Mutating a nanobody against a Roseivivax HPt domain-containing protein

The nanobody covers a helical surface of an HPt domain-containing protein from Roseivivax, where leucines and a phenylalanine lie among charged and polar side chains. All structures and binding changes here are computed by a structure prediction model, not measured.

Target sequence: MIDTKRISELRAELGSECFAEVAALFMADLESALGTIDPARADAVAQFHLVKGLALNLGFRDFAQLCSRIEAKDASAEDINALNRLYSTSKDALVPYLRSGDEGA

Starting nanobody: QVQLQESGGGLVQAGGSLRLSCAASGSISSNDLMGWYRQAPGKQRELVAVIIGTRIKYADSVKGRFTISRDNAKNTVYLQMDSLRPEDTAVYYCNAIDAYEPPSLYWGQGTQVTVSS

This is the structural model for those sequences.
């Protein structure tokens, strides 16, 4: 689902509070980009590429892989629905890493 | 490979201004997160300001006084710091989080900002 090594690296480098703030910014941009994706537009491939890049920074590995598969074909409305579902699942998996813990800093 | 180089730090009196610059070597996209963090002695590093695409976030303590901006043609992010206070004294770090393959996190070496009363 998510790349826990990537997430742990970001958390260790930023500290847990800064990581949570940065993750929130990436999620806000990803949610905005998902909300405006239109597979019928001429720039649809660029939109999926943007969404993939944001997902990779959050460690959303399975989401990013789905973006890559969609880029390789003609995108459909069903693809957008699948991305939205996988985003929700990936976000839920991230929640434990957003807590300020006693991991130090 | 991206390297970040900060400049513009120094000593300034309270109420003064400084402009920090962070030049990135290599390709940095407007979709990458860039920003400024600071760490005062004995304190945890804190977010100051970040920019990703069109979104900007400031720490509450600097809102209205600091402005982050980005010049994509120069691969440079700036922090304009106005109305400086002694509590703004810290080492300021530039950071970039690369959104593209392979995703990477980069830090500058830091630049000291000292605000005297």
């Amino acid at each position: 689902m998510i790349d826990t090594k990537r997430i742990s690296e970001l958390r260790a480098e930023l500290g847990s509070e800064c990581f949570a703030e940065v993750a929130a910014l990436f999620m806000a941009d990803l949610e905005s980009a998902l909300g405006t994706i239109d597979p019928a537009r001429a720039d649809a491939v660029a939109q999926f590429h943007l969404v993939k890049g944001l997902a990779l920074n959050l460690g959303f590995r399975d989401f990013a892989q789905l973006c890559s598969r969609i880029e390789a074909k003609d995108a459909s409305a069903e693809d957008i629905n699948a991305l939205n579902r996988l985003y929700s699942t990936s976000k839920d998996a991230l929640v434990p890493y957003l807590r300020s813990g006693d991991e130090g800093a | 490979q991206v390297q970040l180089q900060e400049s513009g730090g120094g000593l300034v009196q309270a109420g003064g201004s400084l402009r920090l610059s962070c030049a990135a070597s290599g390709s940095i996209s407007s979709n990458d997160l860039m920003g400024w963090y600071r760490q005062a002695p004995g304190k945890q590093r804190e977010l100051v300001a970040v920019i990703i695409g069109t979104r900007i976030k400031y720490a509450d303590s600097v809102k209205g006084r600091f402005t982050i901006s980005r010049d994509n043609a120069k691969n440079t992010v700036y922090l304009q710091m106005d109305s400086l206070r002694p509590e703004d004294t810290a080492v300021y770090y530039c950071n970039a989080i690369d959104a593209y393959e392979p995703p990477s996190l980069y830090w500058g070496q830091g630049t000291q900002v000292t605000v005297s009363s």

Numbering runs sequentially along each chain, without an antibody scheme. Each mutant is made from and compared with the reference, the best nanobody so far.

1. What follows from R to N at position 55 and K to F at position 57, both in CDR2? Prediction: A loss in computed affinity, so the starting nanobody remains the reference. There, R55 forms a salt bridge with target D29, and K57 lies against target E21 and L25. The mutant cannot be placed reliably, so its contacts offer no explanation.

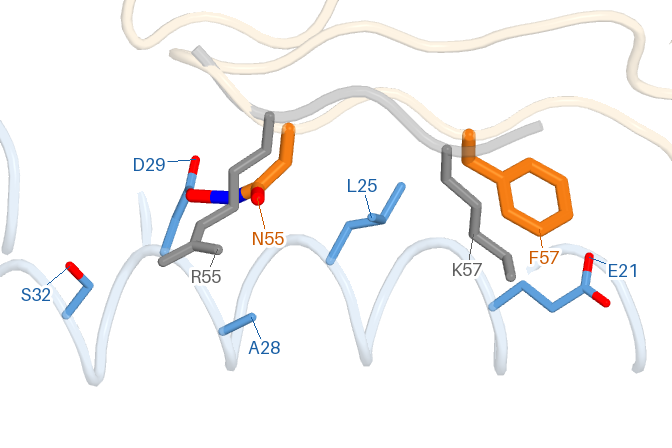
R to N at position 55 and K to F at position 57, with old side chains gray, new ones orange and target residues, including E21, L25 and D29, blue. The close-ups each come from a single predicted structure, whose polar contacts are dashed; some don't hold up in repeat predictions, and the text doesn't count them.

2. How do A to V at position 99 and E to D at position 101, in CDR3, fare? Prediction: The calculation favors the pair, which is carried forward. The larger V99 keeps alanine's contact with target G53 and reaches target F26, plausibly burying more nonpolar surface. D101 retains the salt bridge to target K52 and adds contact with target L56. Either mutation could be responsible.

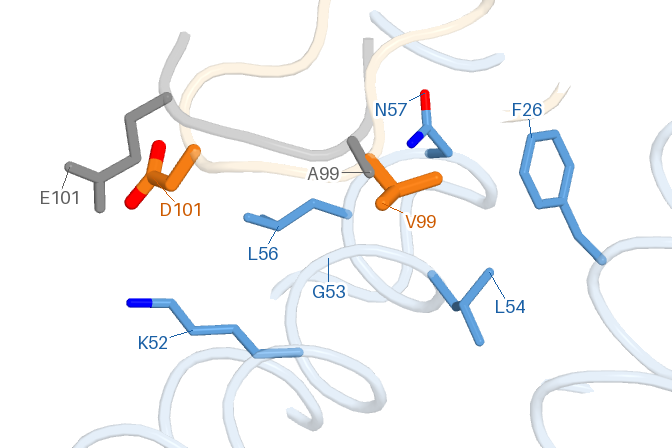
A to V at position 99 and E to D at position 101, near target F26, K52, G53 and L56.

3. What about R to Q at position 55 with D to T at position 98, in CDR3? Prediction: A large predicted gain makes this the reference. Neutral Q55 replaces the salt bridge to target D29 with a hydrogen bond, and shifts its packing and backbone contact from target A28 to L25. T98 keeps aspartate's backbone hydrogen bond to target N57. The two contributions cannot be separated.

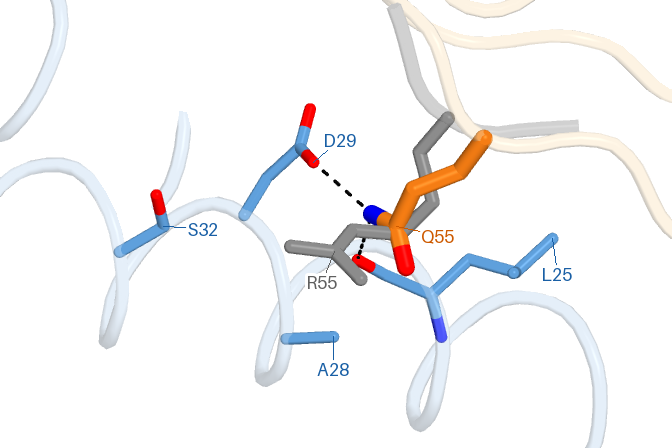
R to Q at position 55, near target L25, A28 and D29.

4. What comes of L to E at position 33, in CDR1, with I to V at position 97, in CDR3? Prediction: Computed affinity decreases sharply, and the reference stands. Both positions still touch target F26. A charge beside that aromatic ring may be costly, as may valine's smaller packing surface.

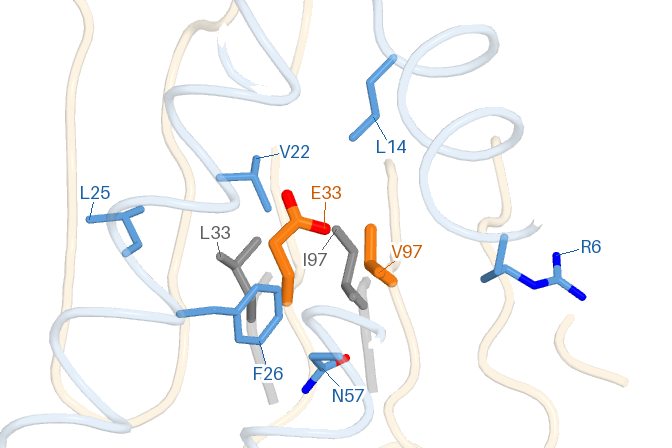
L to E at position 33 and I to V at position 97, near target V22, L25 and F26.

5. How does CDR2 take I to L at position 52 with Q to R at position 55? Prediction: Modelled affinity is essentially unchanged, and neither is kept. L52 adds target L25 to isoleucine's contacts with target F26 and D29. R55 regains its salt bridge but leaves target L25. The effects may be small or may cancel.

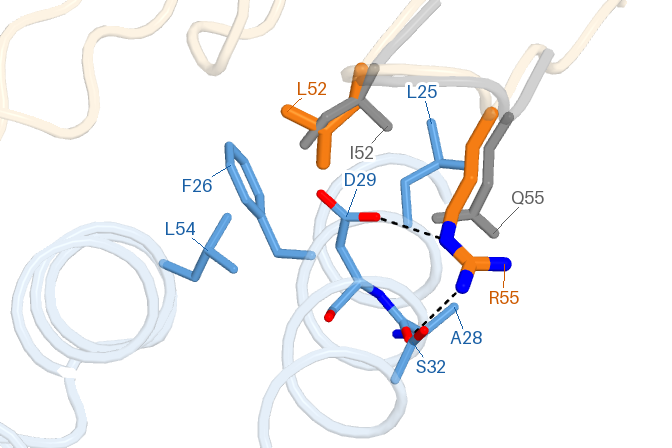
I to L at position 52 and Q to R at position 55, near target L25, F26 and D29.

6. What happens with L to W at position 33 and K to V at position 57? Prediction: The mutant is strongly disfavored by the calculation and dropped. W33 touches target L25 and L54 as well as F26, while V57 stays against target L25. Binder Q55 loses both hydrogen bonds and framework Y37 leaves target L14, suggesting that the bulky ring may disturb the surrounding fit.

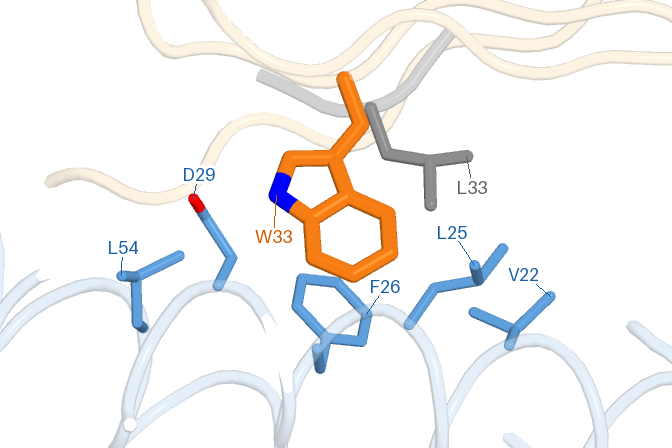
L to W at position 33, near target L25, F26 and L54.

7. What do I to T at position 52 and D to V at position 101 do? Prediction: No appreciable computed change, so the reference stays. T52 trades target F26 for L25. It and binder G53 and T54 form hydrogen bonds to target D29, perhaps offsetting those that binder Q55 loses. Position 101 only grazes the target either way.

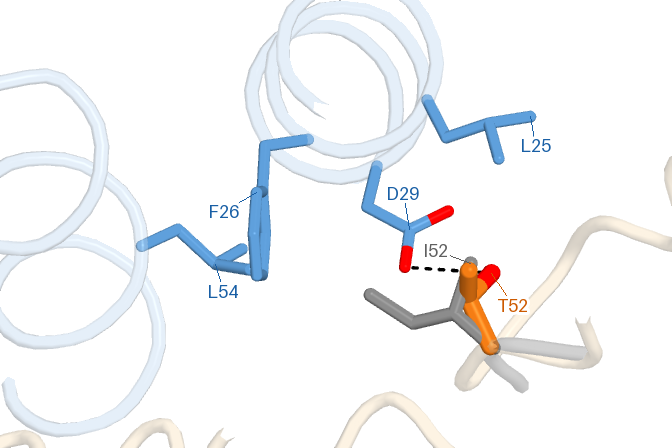
I to T at position 52, near target L25, F26 and D29.

8. How do V to D at position 99 and L to I at position 105, in CDR3, compare? Prediction: Both are discarded after a large predicted loss. D99 puts a charge where valine met target G53, and gains a backbone hydrogen bond to target N57 as binder T98 loses its own. Position 105 shifts from target E13 and L14 to E9, L10 and E13. Burying a charge or altering the branching could each be costly.

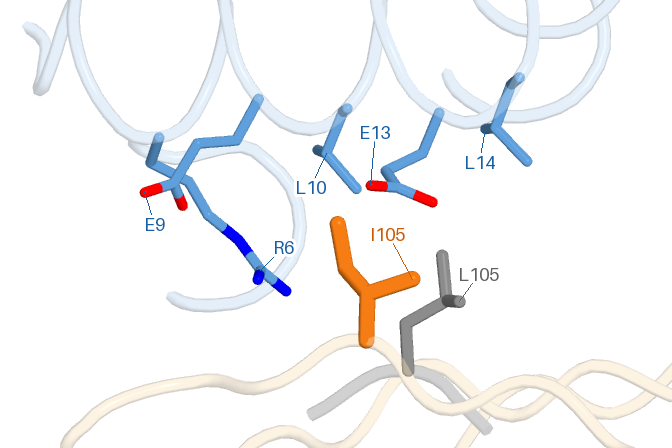
L to I at position 105, near target E9, L10, E13 and L14.

9. What about S to E at position 104 with L to R at position 105? Prediction: Modelled affinity falls steeply, leaving the reference in place. S104 brushes target R6, whereas E104 finds no lasting contact. R105 forms a salt bridge with target E13 but leaves target L14 and approaches the positive target R6. Repulsion and lost packing may outweigh the bridge.

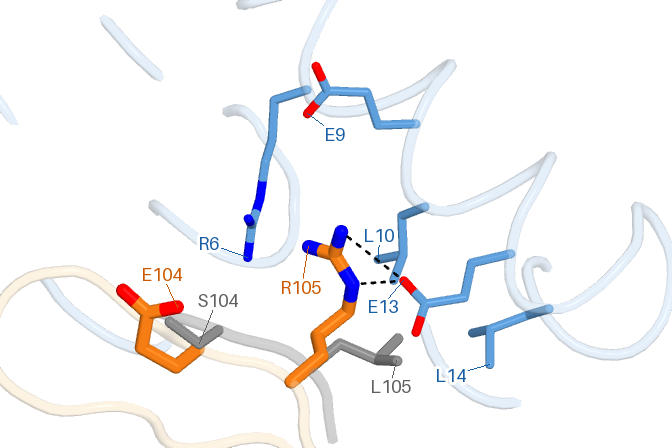
S to E at position 104 and L to R at position 105, near target R6, E13 and L14.

10. What does P to L at position 103, in CDR3, do alone? Prediction: Computed affinity increases, and L103 joins the reference. Both side chains rest against target L56, so the local contacts do not explain the gain. Replacing rigid proline may let the binder settle differently: I52 and Q55 gain packing, although Q55 loses its hydrogen bonds.

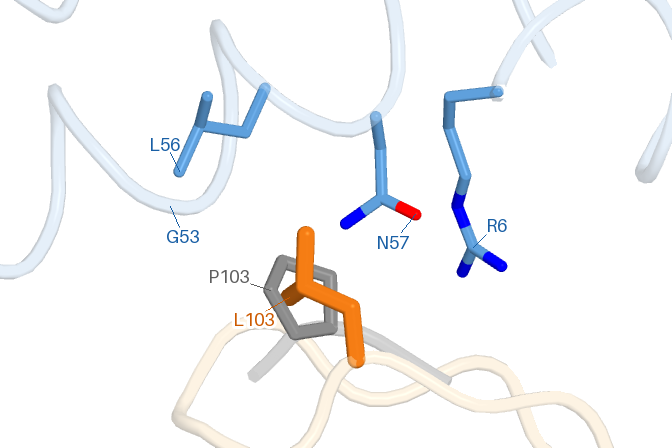
P to L at position 103, near target R6, L56 and N57.

11. What does L to R at position 105 do alone? Prediction: The calculation strongly disfavors it, and leucine stays. Arginine touches target E13 but loses target L14, while binder I97 and L103 lose target L10 and L56, respectively. A long, charged side chain appears to unsettle CDR3's nonpolar packing.

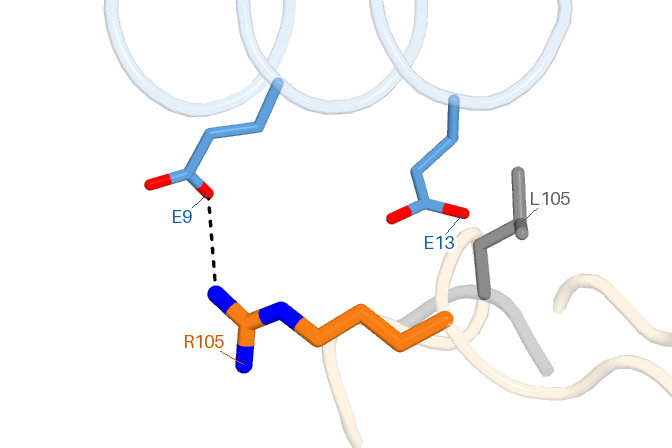
L to R at position 105, near target E9 and E13, with the old binder laid onto the new pose.

12. What follows from I to L at position 52 with D to E at position 101? Prediction: A predicted gain, and both enter the reference. L52 keeps target L25, F26 and D29 and also reaches target L54. Where D101 has no stable contact, the longer E101 forms a salt bridge with target K52 and touches target L56. Better reach at either position could account for the result.

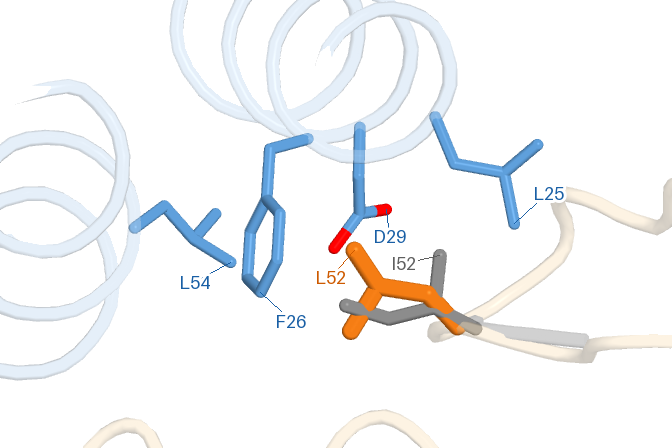
I to L at position 52, near target L25, F26, D29 and L54.

13. How do L to P at position 52 and Y to V at position 100, in CDR3, fare? Prediction: Modelled affinity decreases, so neither is retained. Proline only skims target L25 and D29, and valine loses tyrosine's hold on target H49 and L50. Reduced packing probably outweighs the new backbone hydrogen bonds from CDR2 to target D29.

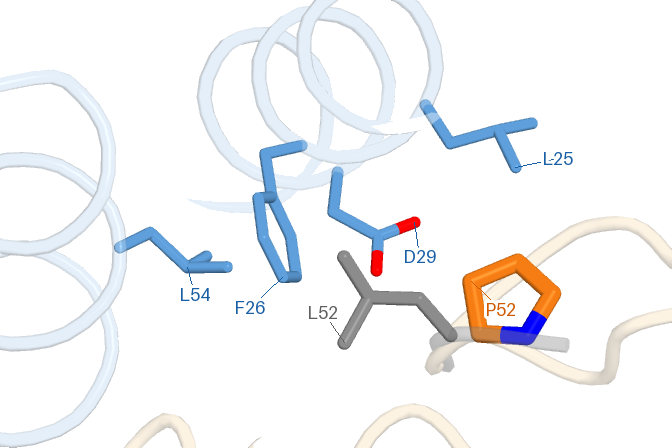
L to P at position 52, near target L25, F26, D29 and L54.

14. What comes of G to P at position 53, in CDR2, with L to K at position 105? Prediction: The predicted loss is large, and the reference holds. Beforehand, binder G53 grazes target D29 and L105 meets target E13. The mutant has no dependable modelled arrangement, so backbone strain from proline and an ill-suited lysine charge are only guesses.

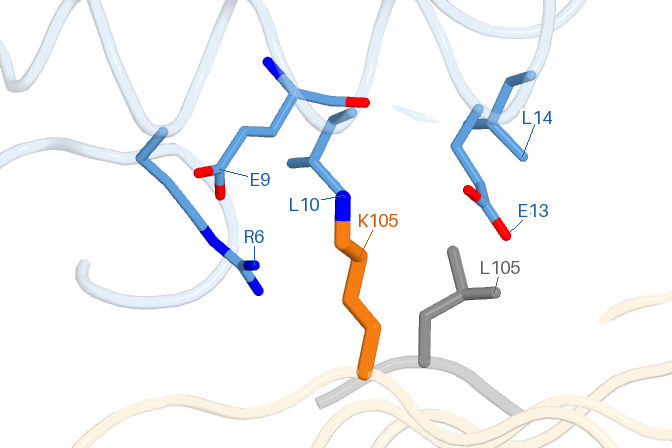
L to K at position 105, near target R6, E13 and L14.

15. What happens with L to R at position 52 and S to I at position 104? Prediction: The pair is disfavored by the calculation and set aside. R52 gains a salt bridge to target D29 and touches target L50, but gives up target L25, F26 and L54. I104 loses serine's backbone hydrogen bond to target R6. Either sacrifice could matter.

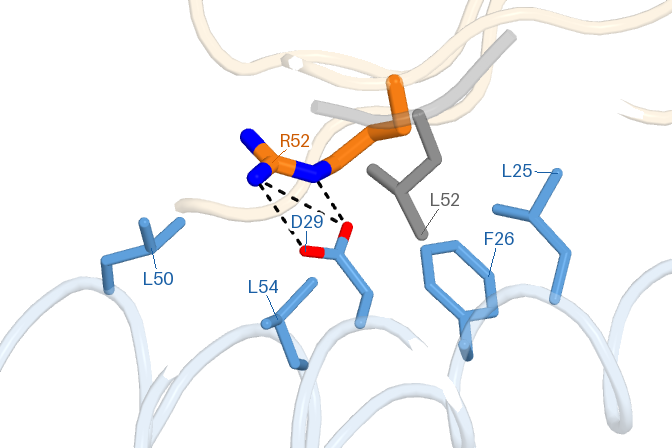
L to R at position 52, near target F26, D29 and L50.

16. What about L to Q at position 52 with L to F at position 105? Prediction: Computed affinity drops greatly, and the reference is unchanged. Of leucine's contacts, polar Q52 keeps only target D29. F105 adds target R6 and L10 while binder I97 loses the latter, so lost nonpolar packing and crowding are both plausible causes.

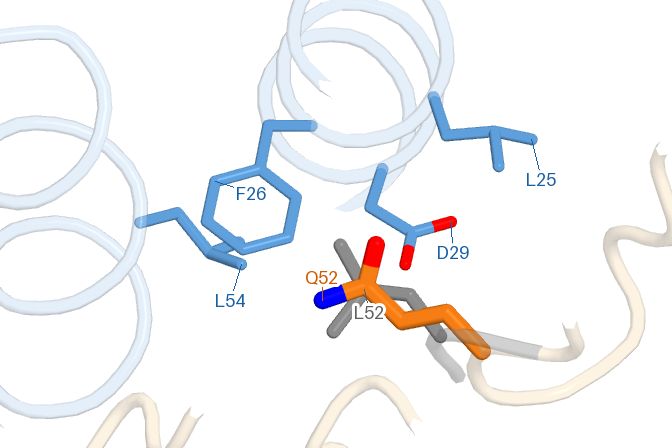
L to Q at position 52, near target L25, F26, D29 and L54.

The best design is mutant 12, a large predicted gain over the start. It carries the new residues L52, Q55, T98, V99 and L103, with the original E101 restored.

Final nanobody: QVQLQESGGGLVQAGGSLRLSCAASGSISSNDLMGWYRQAPGKQRELVAVILGTQIKYADSVKGRFTISRDNAKNTVYLQMDSLRPEDTAVYYCNAITVYEPLSLYWGQGTQVTVSS

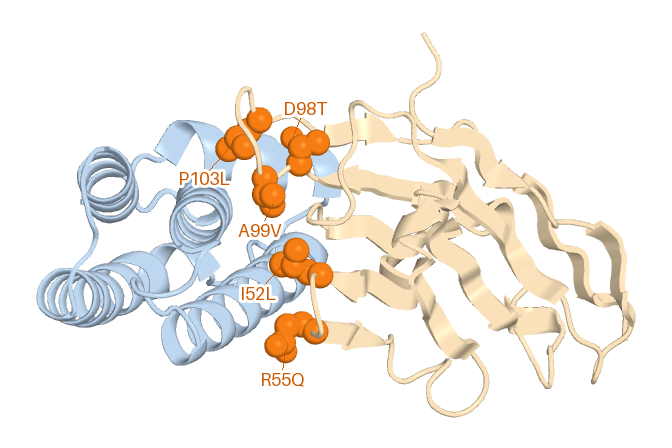
The final complex, with the target pale blue, the binder pale orange and side chains that differ from the start as orange spheres.

Against this target, the predictions favor medium-sized nonpolar side chains at binder positions 33, 52 and 97, covering the patch around target L25 and F26. Their preferred design also sets V99 against target G53, aromatic Y100 against target H49 and L50, and L103 against target L56. Among its polar residues, Q55 lies beside target D29, T98 bonds through its backbone to target N57, and E101 pairs with target K52. L105 and framework Y37 and W107 cover the area around target E13 and L14.

Only the preferences for leucine at 103 and 105 have support from single mutations. The calculations disfavor every mutant that replaces L105, along with pairs that put an acid at 33 or 99, tryptophan at 33, or proline, arginine or glutamine at 52. They generally favor preserving nonpolar packing over trading it for a salt bridge.